# Mutating a minibinder against an LprI-like domain

A tyrosine is the lone aromatic residue in a helical patch of charged, polar and aliphatic side chains. That patch is the binding site on our target, the lysozyme inhibitor LprI-like N-terminal domain-containing protein from the Stutzerimonas stutzeri subgroup.

Target sequence: MPLRALLLLIVFFSISANAGEVSEIECEKVFSTLDVEQCIAVELDKVEASLNEAYQRLLKQLTQADTPQDNYTEYRKKLLIAQRAWIKFREADCDTQYEMHRSGSIRNSIYLSCKKQRAEQRINELNSYAPY

Starting minibinder, 94 residues: MKTLKEVLMEHVEYFPFDNMKLLLKNIGEEVEEFYRKEGAEPEEAEEAAEEAAEVFQEAFDEAAKEYGGDDLSDEQLDKVLAAAAEKVVEKLES

Folding the sequences together gives this model.
Amino acid sequence: MPLRALLLLIVFFSISANAGEVSEIECEKVFSTLDVEQCIAVELDKVEASLNEAYQRLLKQLTQADTPQDNYTEYRKKLLIAQRAWIKFREADCDTQYEMHRSGSIRNSIYLSCKKQRAEQRINELNSYAPY
Amino acid sequence: MKTLKEVLMEHVEYFPFDNMKLLLKNIGEEVEEFYRKEGAEPEEAEEAAEEAAEVFQEAFDEAAKEYGGDDLSDEQLDKVLAAAAEKVVEKLES
């Protein structure tokens, strides 16, 4: 039975370029107020996704049948109430900072940075619930 | 096991709703996972997820108009989320 070694011919057609890492690189080269605002908005989107993941992870841990020791249904309700209250707090807090800088060219960046910093802190808080 | 309706209604029941973009992403992920567990090909599940997000947003916006659009109470938000989830189920299972 003949065994055939397959000759591998190297063809240089295949090295294709490259769509860049546009969003990350652009933030490093930011020089205008509008570019700073856009960069913060991109980072806020990422932190918001991480916040949702932290919430959903905790909610999943609380998604169990009730036992005599643990009323998981009530725990989930309390978590939702807490998170909605936190959302309302963050909006009011960051709106206050925005209004205090209304005449400044950086007021949108301040608002977005406030939202981002609050979300980062909330991720840490939600992760600390997890021992339960 | 669970129906699509059960999956979506349970998901929105405890969703705090801070950001429409995140809500639509989560809806799409739940729908995609549901259909993959049902044996759909990846591309079919992705199509269903995209349609679900579009239908959800439209239904949410329409239901929210009944209450003035913005400034929904928690109770109104619960109703709007439930209504939007039901519209997704109707669309995908029709």

All structures and binding effects described here are computed, and none has been measured.

The binder starts with Tyr14, at the end of helix 1, lying beside the target's Tyr55. The following loop runs past the target's Leu80 and Ile87. Binder helix 2 meets the target around Asp45 and Asn52, while helix 4 faces the target's Arg84 and Lys88. Every mutation is in the binder, and each design is compared with the best so far, called the working design.

Design 1. K5E/H11Q changes helix 1, where Lys5 has no stable contact with the target and His11 only grazes the target's Gln56. The predicted effect is negative. Neither new residue holds a contact, and so small a change at the interface does little to explain the result. The starting sequence remains the working design.

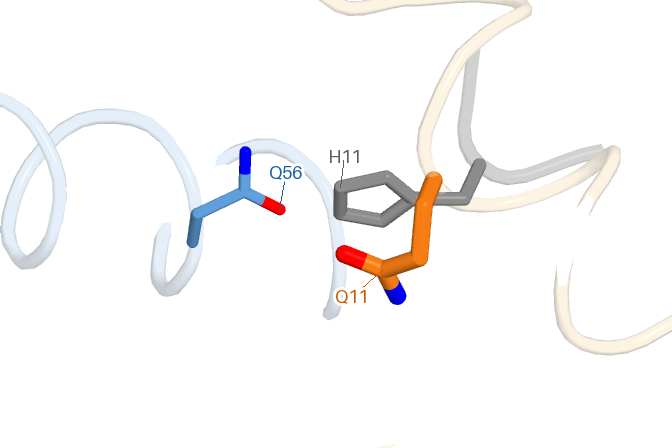
H11Q near the target's Gln56, with the old side chain in gray, the new one in orange and target residues in blue. Dashes in these pictures mark polar contacts in a single prediction; the text follows the consensus of the predictions, so the two can differ.

Design 2. H11F/Y14N pairs a change at His11 with replacement of Tyr14, which makes a backbone hydrogen bond to the target's Tyr55 and packs against its Leu59, Arg76 and Lys77. The pair is predicted to be neutral and is not kept. Asn14 retains the Tyr55 and Leu59 contacts only, and Phe11 just brushes the target's Gln56. The binder's Phe15 also loses its backbone hydrogen bond to the target's Arg84. Nothing in the contacts shows what offsets these losses.

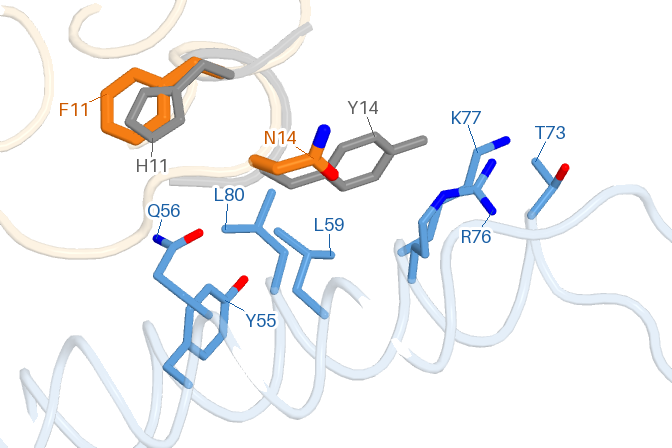
Y14N and H11F, with target residues including Tyr55, Gln56, Leu59 and Arg76.

Design 3. N26E puts a charge on helix 2, where Asn26 hydrogen-bonds to the target's Asn52. Predicted binding is essentially unchanged. Glu26 bonds to the same partner, so either polar side chain seems able to do the job. Asn26 stays.

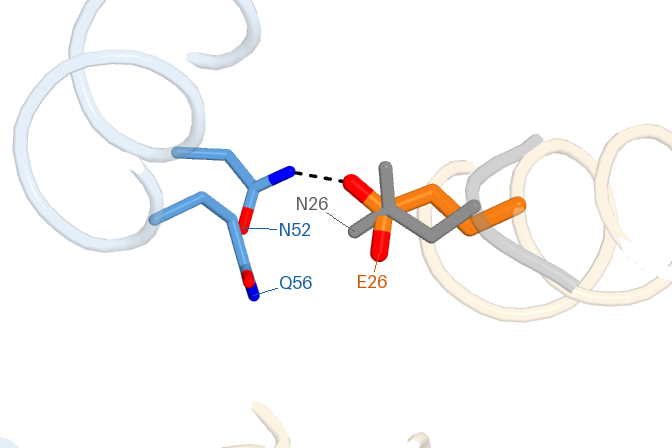
N26E beside the target's Asn52 and Gln56.

Design 4. D18V/L22R alters the loop and helix 2. Asp18 forms a salt bridge with the target's Arg90 and packs on its Ile87, though it sits near the like-charged Glu48. Leu22 rests on the target's Glu48 and Ala49. Together the mutations are predicted to be deleterious. Val18 makes only glancing contacts, while Arg22 keeps Ala49 and adds a salt bridge and a backbone hydrogen bond to the target's Asp45. These gains may not repay the lost bridge and packing, and both mutations are dropped.

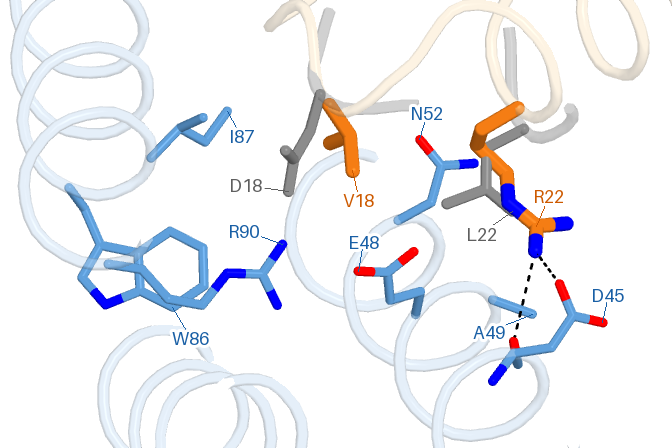
L22R and D18V, with target residues including Asp45, Glu48, Ala49, Ile87 and Arg90.

Design 5. F15W/L81R changes Phe15, the loop residue with a backbone hydrogen bond to the target's Arg84, and Leu81, which lightly touches that arginine from helix 4. The predicted effect is positive, and this becomes the working design. Trp15 keeps the bond and packs on the target's Asn52, while the binder's Phe17 gains packing on the target's Leu51, Asn52 and Tyr55. Asp18 loses its contacts, and Arg81 brings a like charge near Arg84. Better loop packing is a plausible cause, though neither mutation is tested alone.

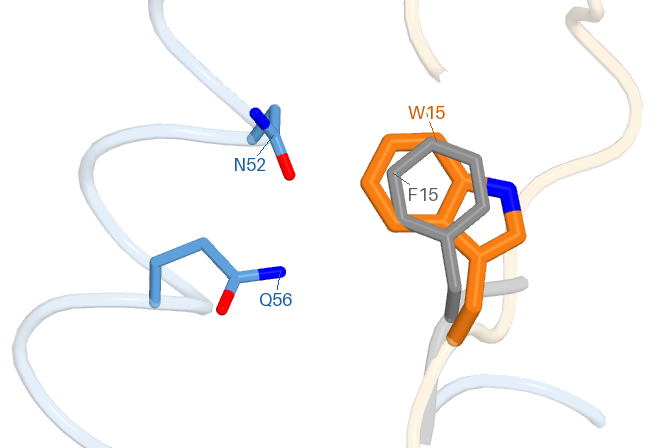
F15W near the target's Asn52 and Gln56, with the old binder laid onto the new pose.

Design 6. Y14V/P16N replaces two ring-bearing residues. Tyr14 now packs on the target's Leu59, Arg76 and Leu80 while bonding to Tyr55, and Pro16 sits against the target's Tyr55 and Gln83. The pair is predicted to be strongly deleterious. No reliable bound arrangement emerges, so there are no new contacts to interpret, and the design is set aside.

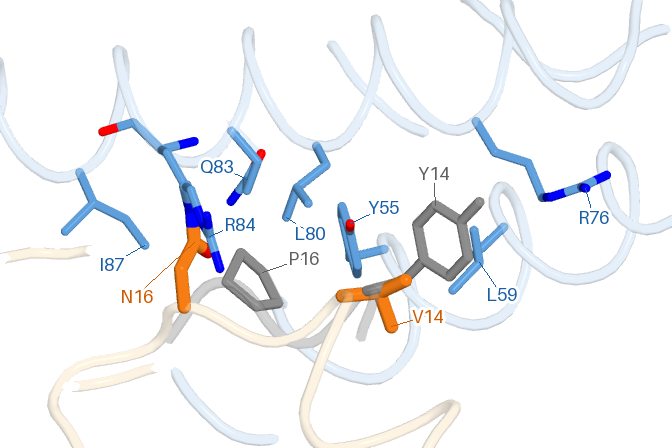
Y14V and P16N, with target residues including Tyr55, Leu59, Leu80 and Gln83.

Design 7. D74V removes the helix 4 aspartate that forms a salt bridge with the target's Lys88. This is predicted to be neutral. Val74 packs on the target's Arg84 instead, so either the new contact compensates or the bridge is worth little. The working design keeps Asp74.

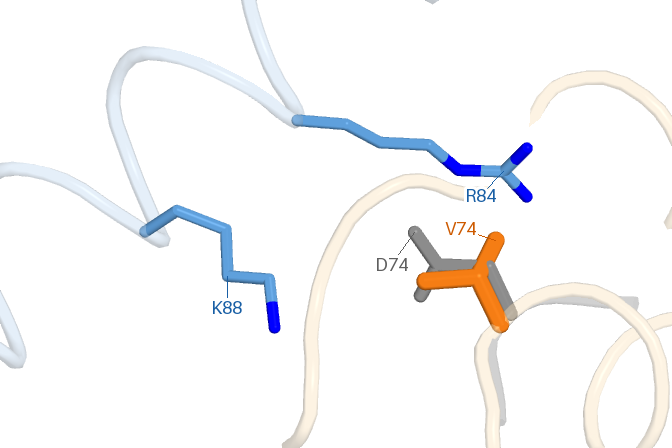
D74V with the target's Arg84 and Lys88.

Design 8. W15H/N19Y changes Trp15, which contacts the target's Asn52 and Arg84, and Asn19, which skims the target's Glu48. The predicted effect is strongly negative. Tyr19 hydrogen-bonds to the target's Asp45 and packs on Glu48, but His15 makes only faint contacts, and the binder's Phe17 loses its packing on the target's Leu51, Asn52 and Tyr55. A large ring at position 15 may help seat the loop, although Tyr19 could share the blame. Neither is kept.

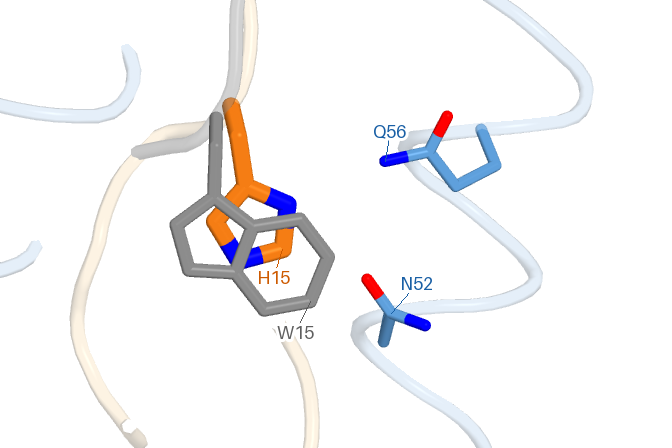
W15H near the target's Asn52 and Gln56.

Design 9. Y14E/P16M puts an acid in place of the tyrosine that covers the target's Leu59, Arg76 and Leu80, and a long side chain in place of the proline against its Tyr55 and Gln83. A strongly deleterious effect is predicted, and the pair is discarded. The binder shifts, with Glu14 holding only the target's Tyr55 and Leu59, and Met16 lying on its Leu80, Arg84 and Ile87. The binder's Phe17 comes off Tyr55 and Gln83, and Asp18 nears the target's acidic Glu48 and Glu91. Lost packing and charge repulsion may both contribute.

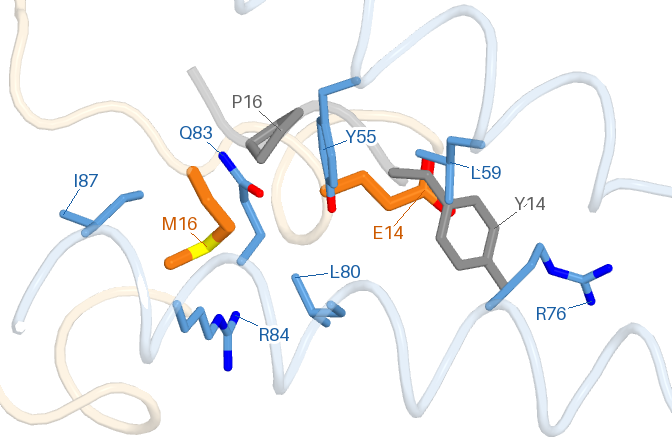
Y14E and P16M, with target residues including Tyr55, Leu59, Leu80, Arg84 and Ile87.

Design 10. Y14R/P16V replaces the same two residues flanking the target's Tyr55, this time with a base and a branched side chain. The predicted effect is negative. Arg14 keeps the target's Tyr55 and Leu59 and hydrogen-bonds to its Thr63, but lies near the like-charged Arg76. Val16 packs on the target's Tyr55, Gln83 and Arg84. The binder shifts and its Phe17 again leaves Tyr55 and Gln83, which may outweigh the added contacts. The working design stands.

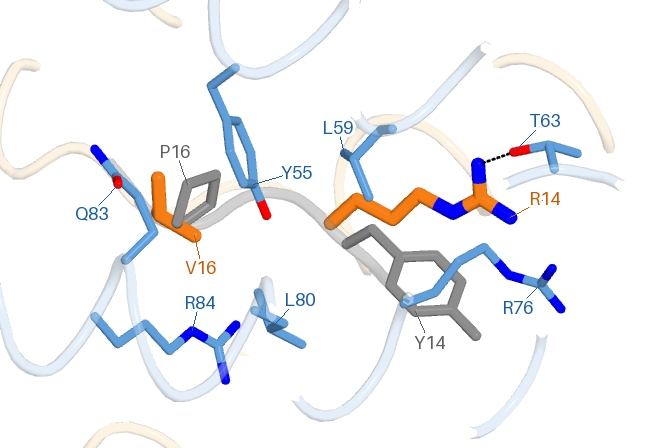
Y14R and P16V, with target residues including Tyr55, Thr63, Arg76 and Gln83.

Design 11. Y14S, on its own, removes the ring that packs on the target's Leu59, Arg76 and Leu80. It is predicted to be deleterious. Ser14 preserves the backbone hydrogen bond to the target's Tyr55 but none of the packing. This single change suggests that the side chain matters beyond that bond, even if the neutral design 2 shows that tyrosine is not required in every setting. Tyr14 stays.

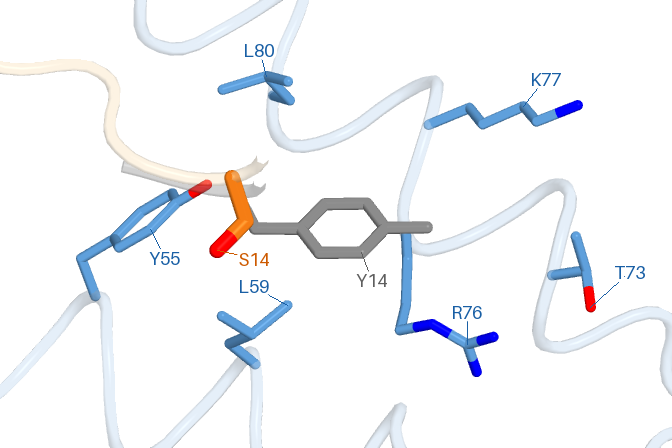
Y14S, with target residues including Tyr55, Leu59, Arg76 and Leu80.

Design 12. Y14D/R36E swaps the closely packed Tyr14 for a short acid and reverses the charge of Arg36, which has no lasting target contact. The predicted effect is negative, so neither carries forward. Glu36 also stays clear of the target. Asp14 touches only the target's Leu80, without the Tyr55 bond, and the binder's Trp15 and Asn26 both lose the target's Asn52. The change at position 14 probably loosens neighboring contacts.

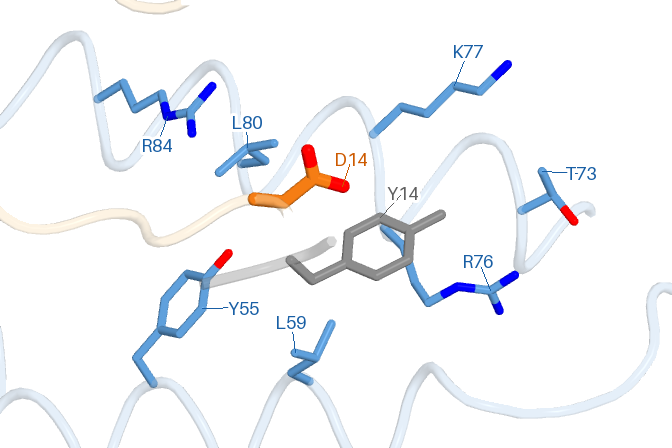
Y14D, with target residues including Tyr55, Leu59, Arg76 and Leu80.

Design 13. Y14T/L22F shrinks the residue covering the target's Leu59, Arg76 and Leu80 and enlarges Leu22, now resting on the target's Ala49 and Asn52. The pair is predicted to be strongly deleterious and is dropped. Thr14 retains only the target's Tyr55 and Leu59, while Phe22 keeps the leucine's partners and adds the target's Glu48. Lost ring packing may contribute, but the contacts do not explain the size of the effect.

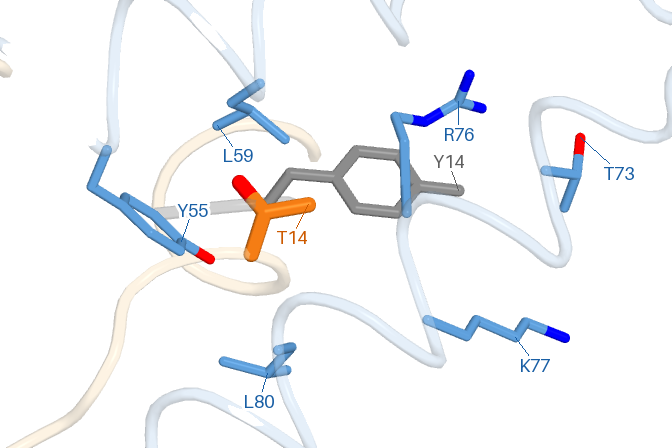
Y14T, with target residues including Tyr55, Leu59, Arg76 and Leu80.

Design 14. H11Q/Y14V changes the histidine that grazes the target's Gln56 and the tyrosine beside its Tyr55. Here the predicted effect is strongly negative. The binder shifts, Gln11 still only grazes Gln56, and Val14 keeps the target's Tyr55 and Leu59 but misses its Arg76 and Leu80. Each mutation has appeared in another unfavorable pair, so either could contribute. Both are rejected.

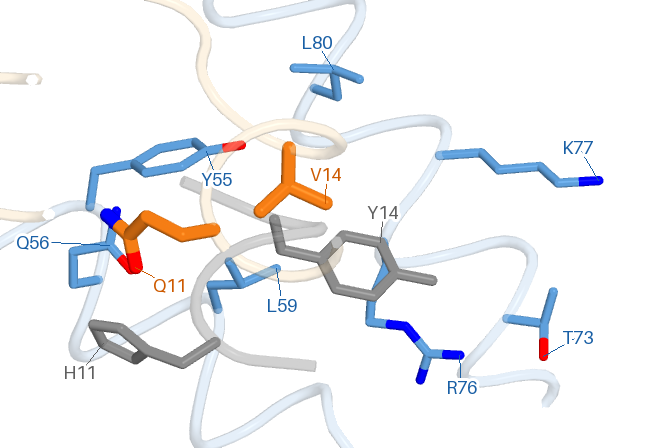
Y14V and H11Q, with target residues including Tyr55, Gln56, Leu59 and Leu80.

Design 15. D74S replaces the salt-bridge partner of the target's Lys88 with a small polar residue. The mutation is predicted to be neutral and is not adopted. Ser74 makes no stable contact at all. Taken with D74V, this suggests that the bridge contributes little, as is common for solvent-exposed ion pairs.

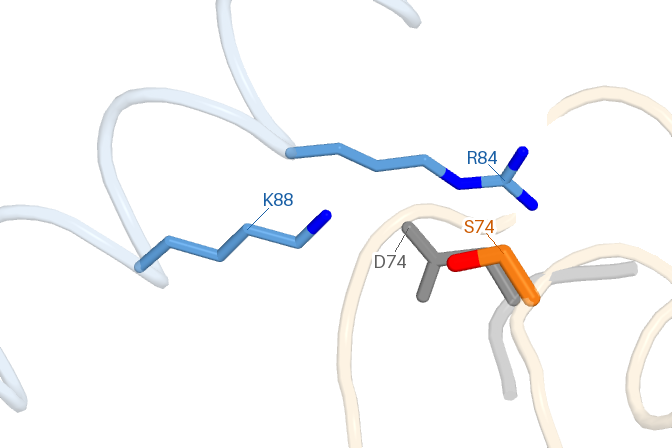
D74S with the target's Arg84 and Lys88.

Design 16. H11F/F17M changes His11, at the fringe of the target's Gln56, and Phe17, which packs on the target's Leu51, Asn52, Tyr55, Gln83 and Ile87. The pair is predicted to be beneficial and joins the working design. Phe11 barely reaches Gln56, and Met17 packs only on Asn52 and Ile87, so the contacts offer no clear reason for the gain. Flexible methionine may fit more easily, or Phe11 may help indirectly.

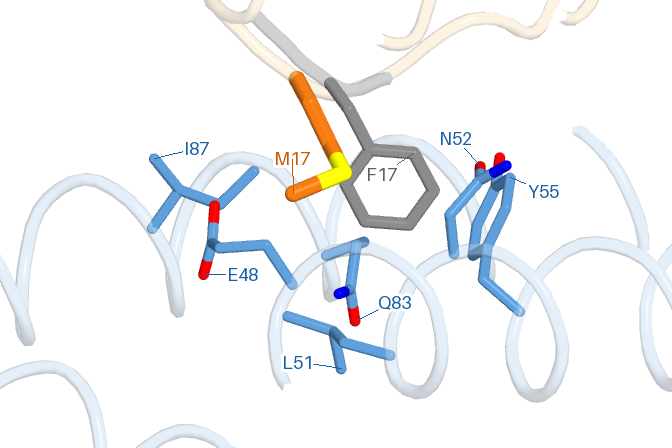
F17M, with target residues including Leu51, Asn52, Tyr55 and Ile87.

Design 17. N26L/D74Y replaces Asn26, hydrogen-bonded to the target's Asn52, and Asp74, paired with the target's Lys88. The predicted effect is negative. Leu26 cannot form the side-chain bond and hardly meets Asn52, while Tyr74 packs on the target's Arg84. Position 74 has tolerated other changes, which points toward the lost hydrogen bond, though tyrosine's bulk may also matter. Neither mutation is kept.

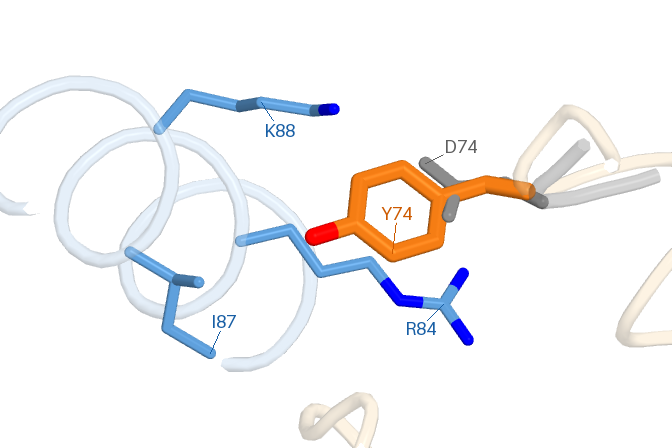
D74Y with the target's Arg84, Ile87 and Lys88.

Design 18. P16A trims the loop proline that packs on the target's Tyr55 and Gln83. This is predicted to be beneficial, and it enters the working design. Ala16 keeps both contacts. The binder's Met17 trades the target's Ile87 for Leu51, and Asn19 gains a hydrogen bond to the target's Glu48. Removing proline's ring may free the loop to settle more closely.

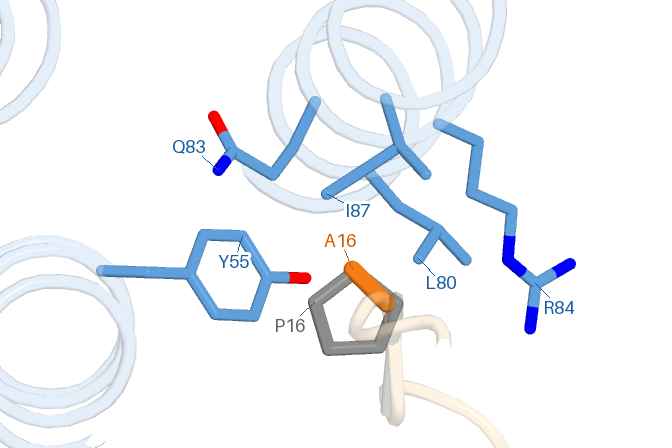
P16A, with the target's Tyr55, Leu80, Gln83, Arg84 and Ile87.

The best design overall is the one from design 18, carrying H11F/F15W/P16A/F17M/L81R. Its predicted binding is far better than that of the starting sequence, and its interface is modelled with confidence.

Final sequence: MKTLKEVLMEFVEYWAMDNMKLLLKNIGEEVEEFYRKEGAEPEEAEEAAEEAAEVFQEAFDEAAKEYGGDDLSDEQLDKVRAAAAEKVVEKLES

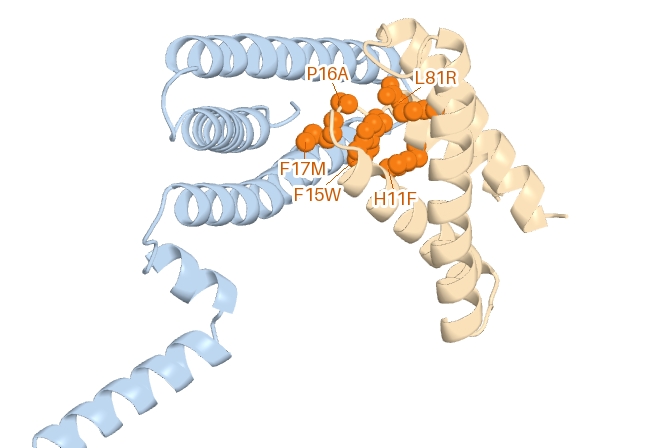
The whole final complex, with the target in pale blue, the binder in pale orange and side chains that differ from the start as orange spheres.

So what does this target want? The predictions favor an interface built on binder positions 14 to 17. At 14, they favor tyrosine, which bonds through the backbone to the target's Tyr55 and covers its Leu59, Arg76 and Leu80. Every smaller or charged replacement fares worse, apart from asparagine paired with Phe11 early on. At 16, alanine is preferred to proline against the target's Tyr55 and Gln83. Tryptophan at 15 and methionine at 17 both pack on the target's Asn52, though each arrives with a second mutation and cannot take sole credit.

Around that core, the predictions favor a hydrogen-bonding side chain at 26, and give no reason to replace Asp18 or Leu22. Binder Asp18, Lys21 and Asp78 form salt bridges with the target's Arg90, Asp45 and Arg84, respectively, but their individual value is untested. The bridge from position 74 appears dispensable. The changes to avoid are shrinking or charging position 14 and, more tentatively, histidine at 15, glutamine at 11, leucine at 26, and asparagine, methionine or valine at 16, all seen only in pairs.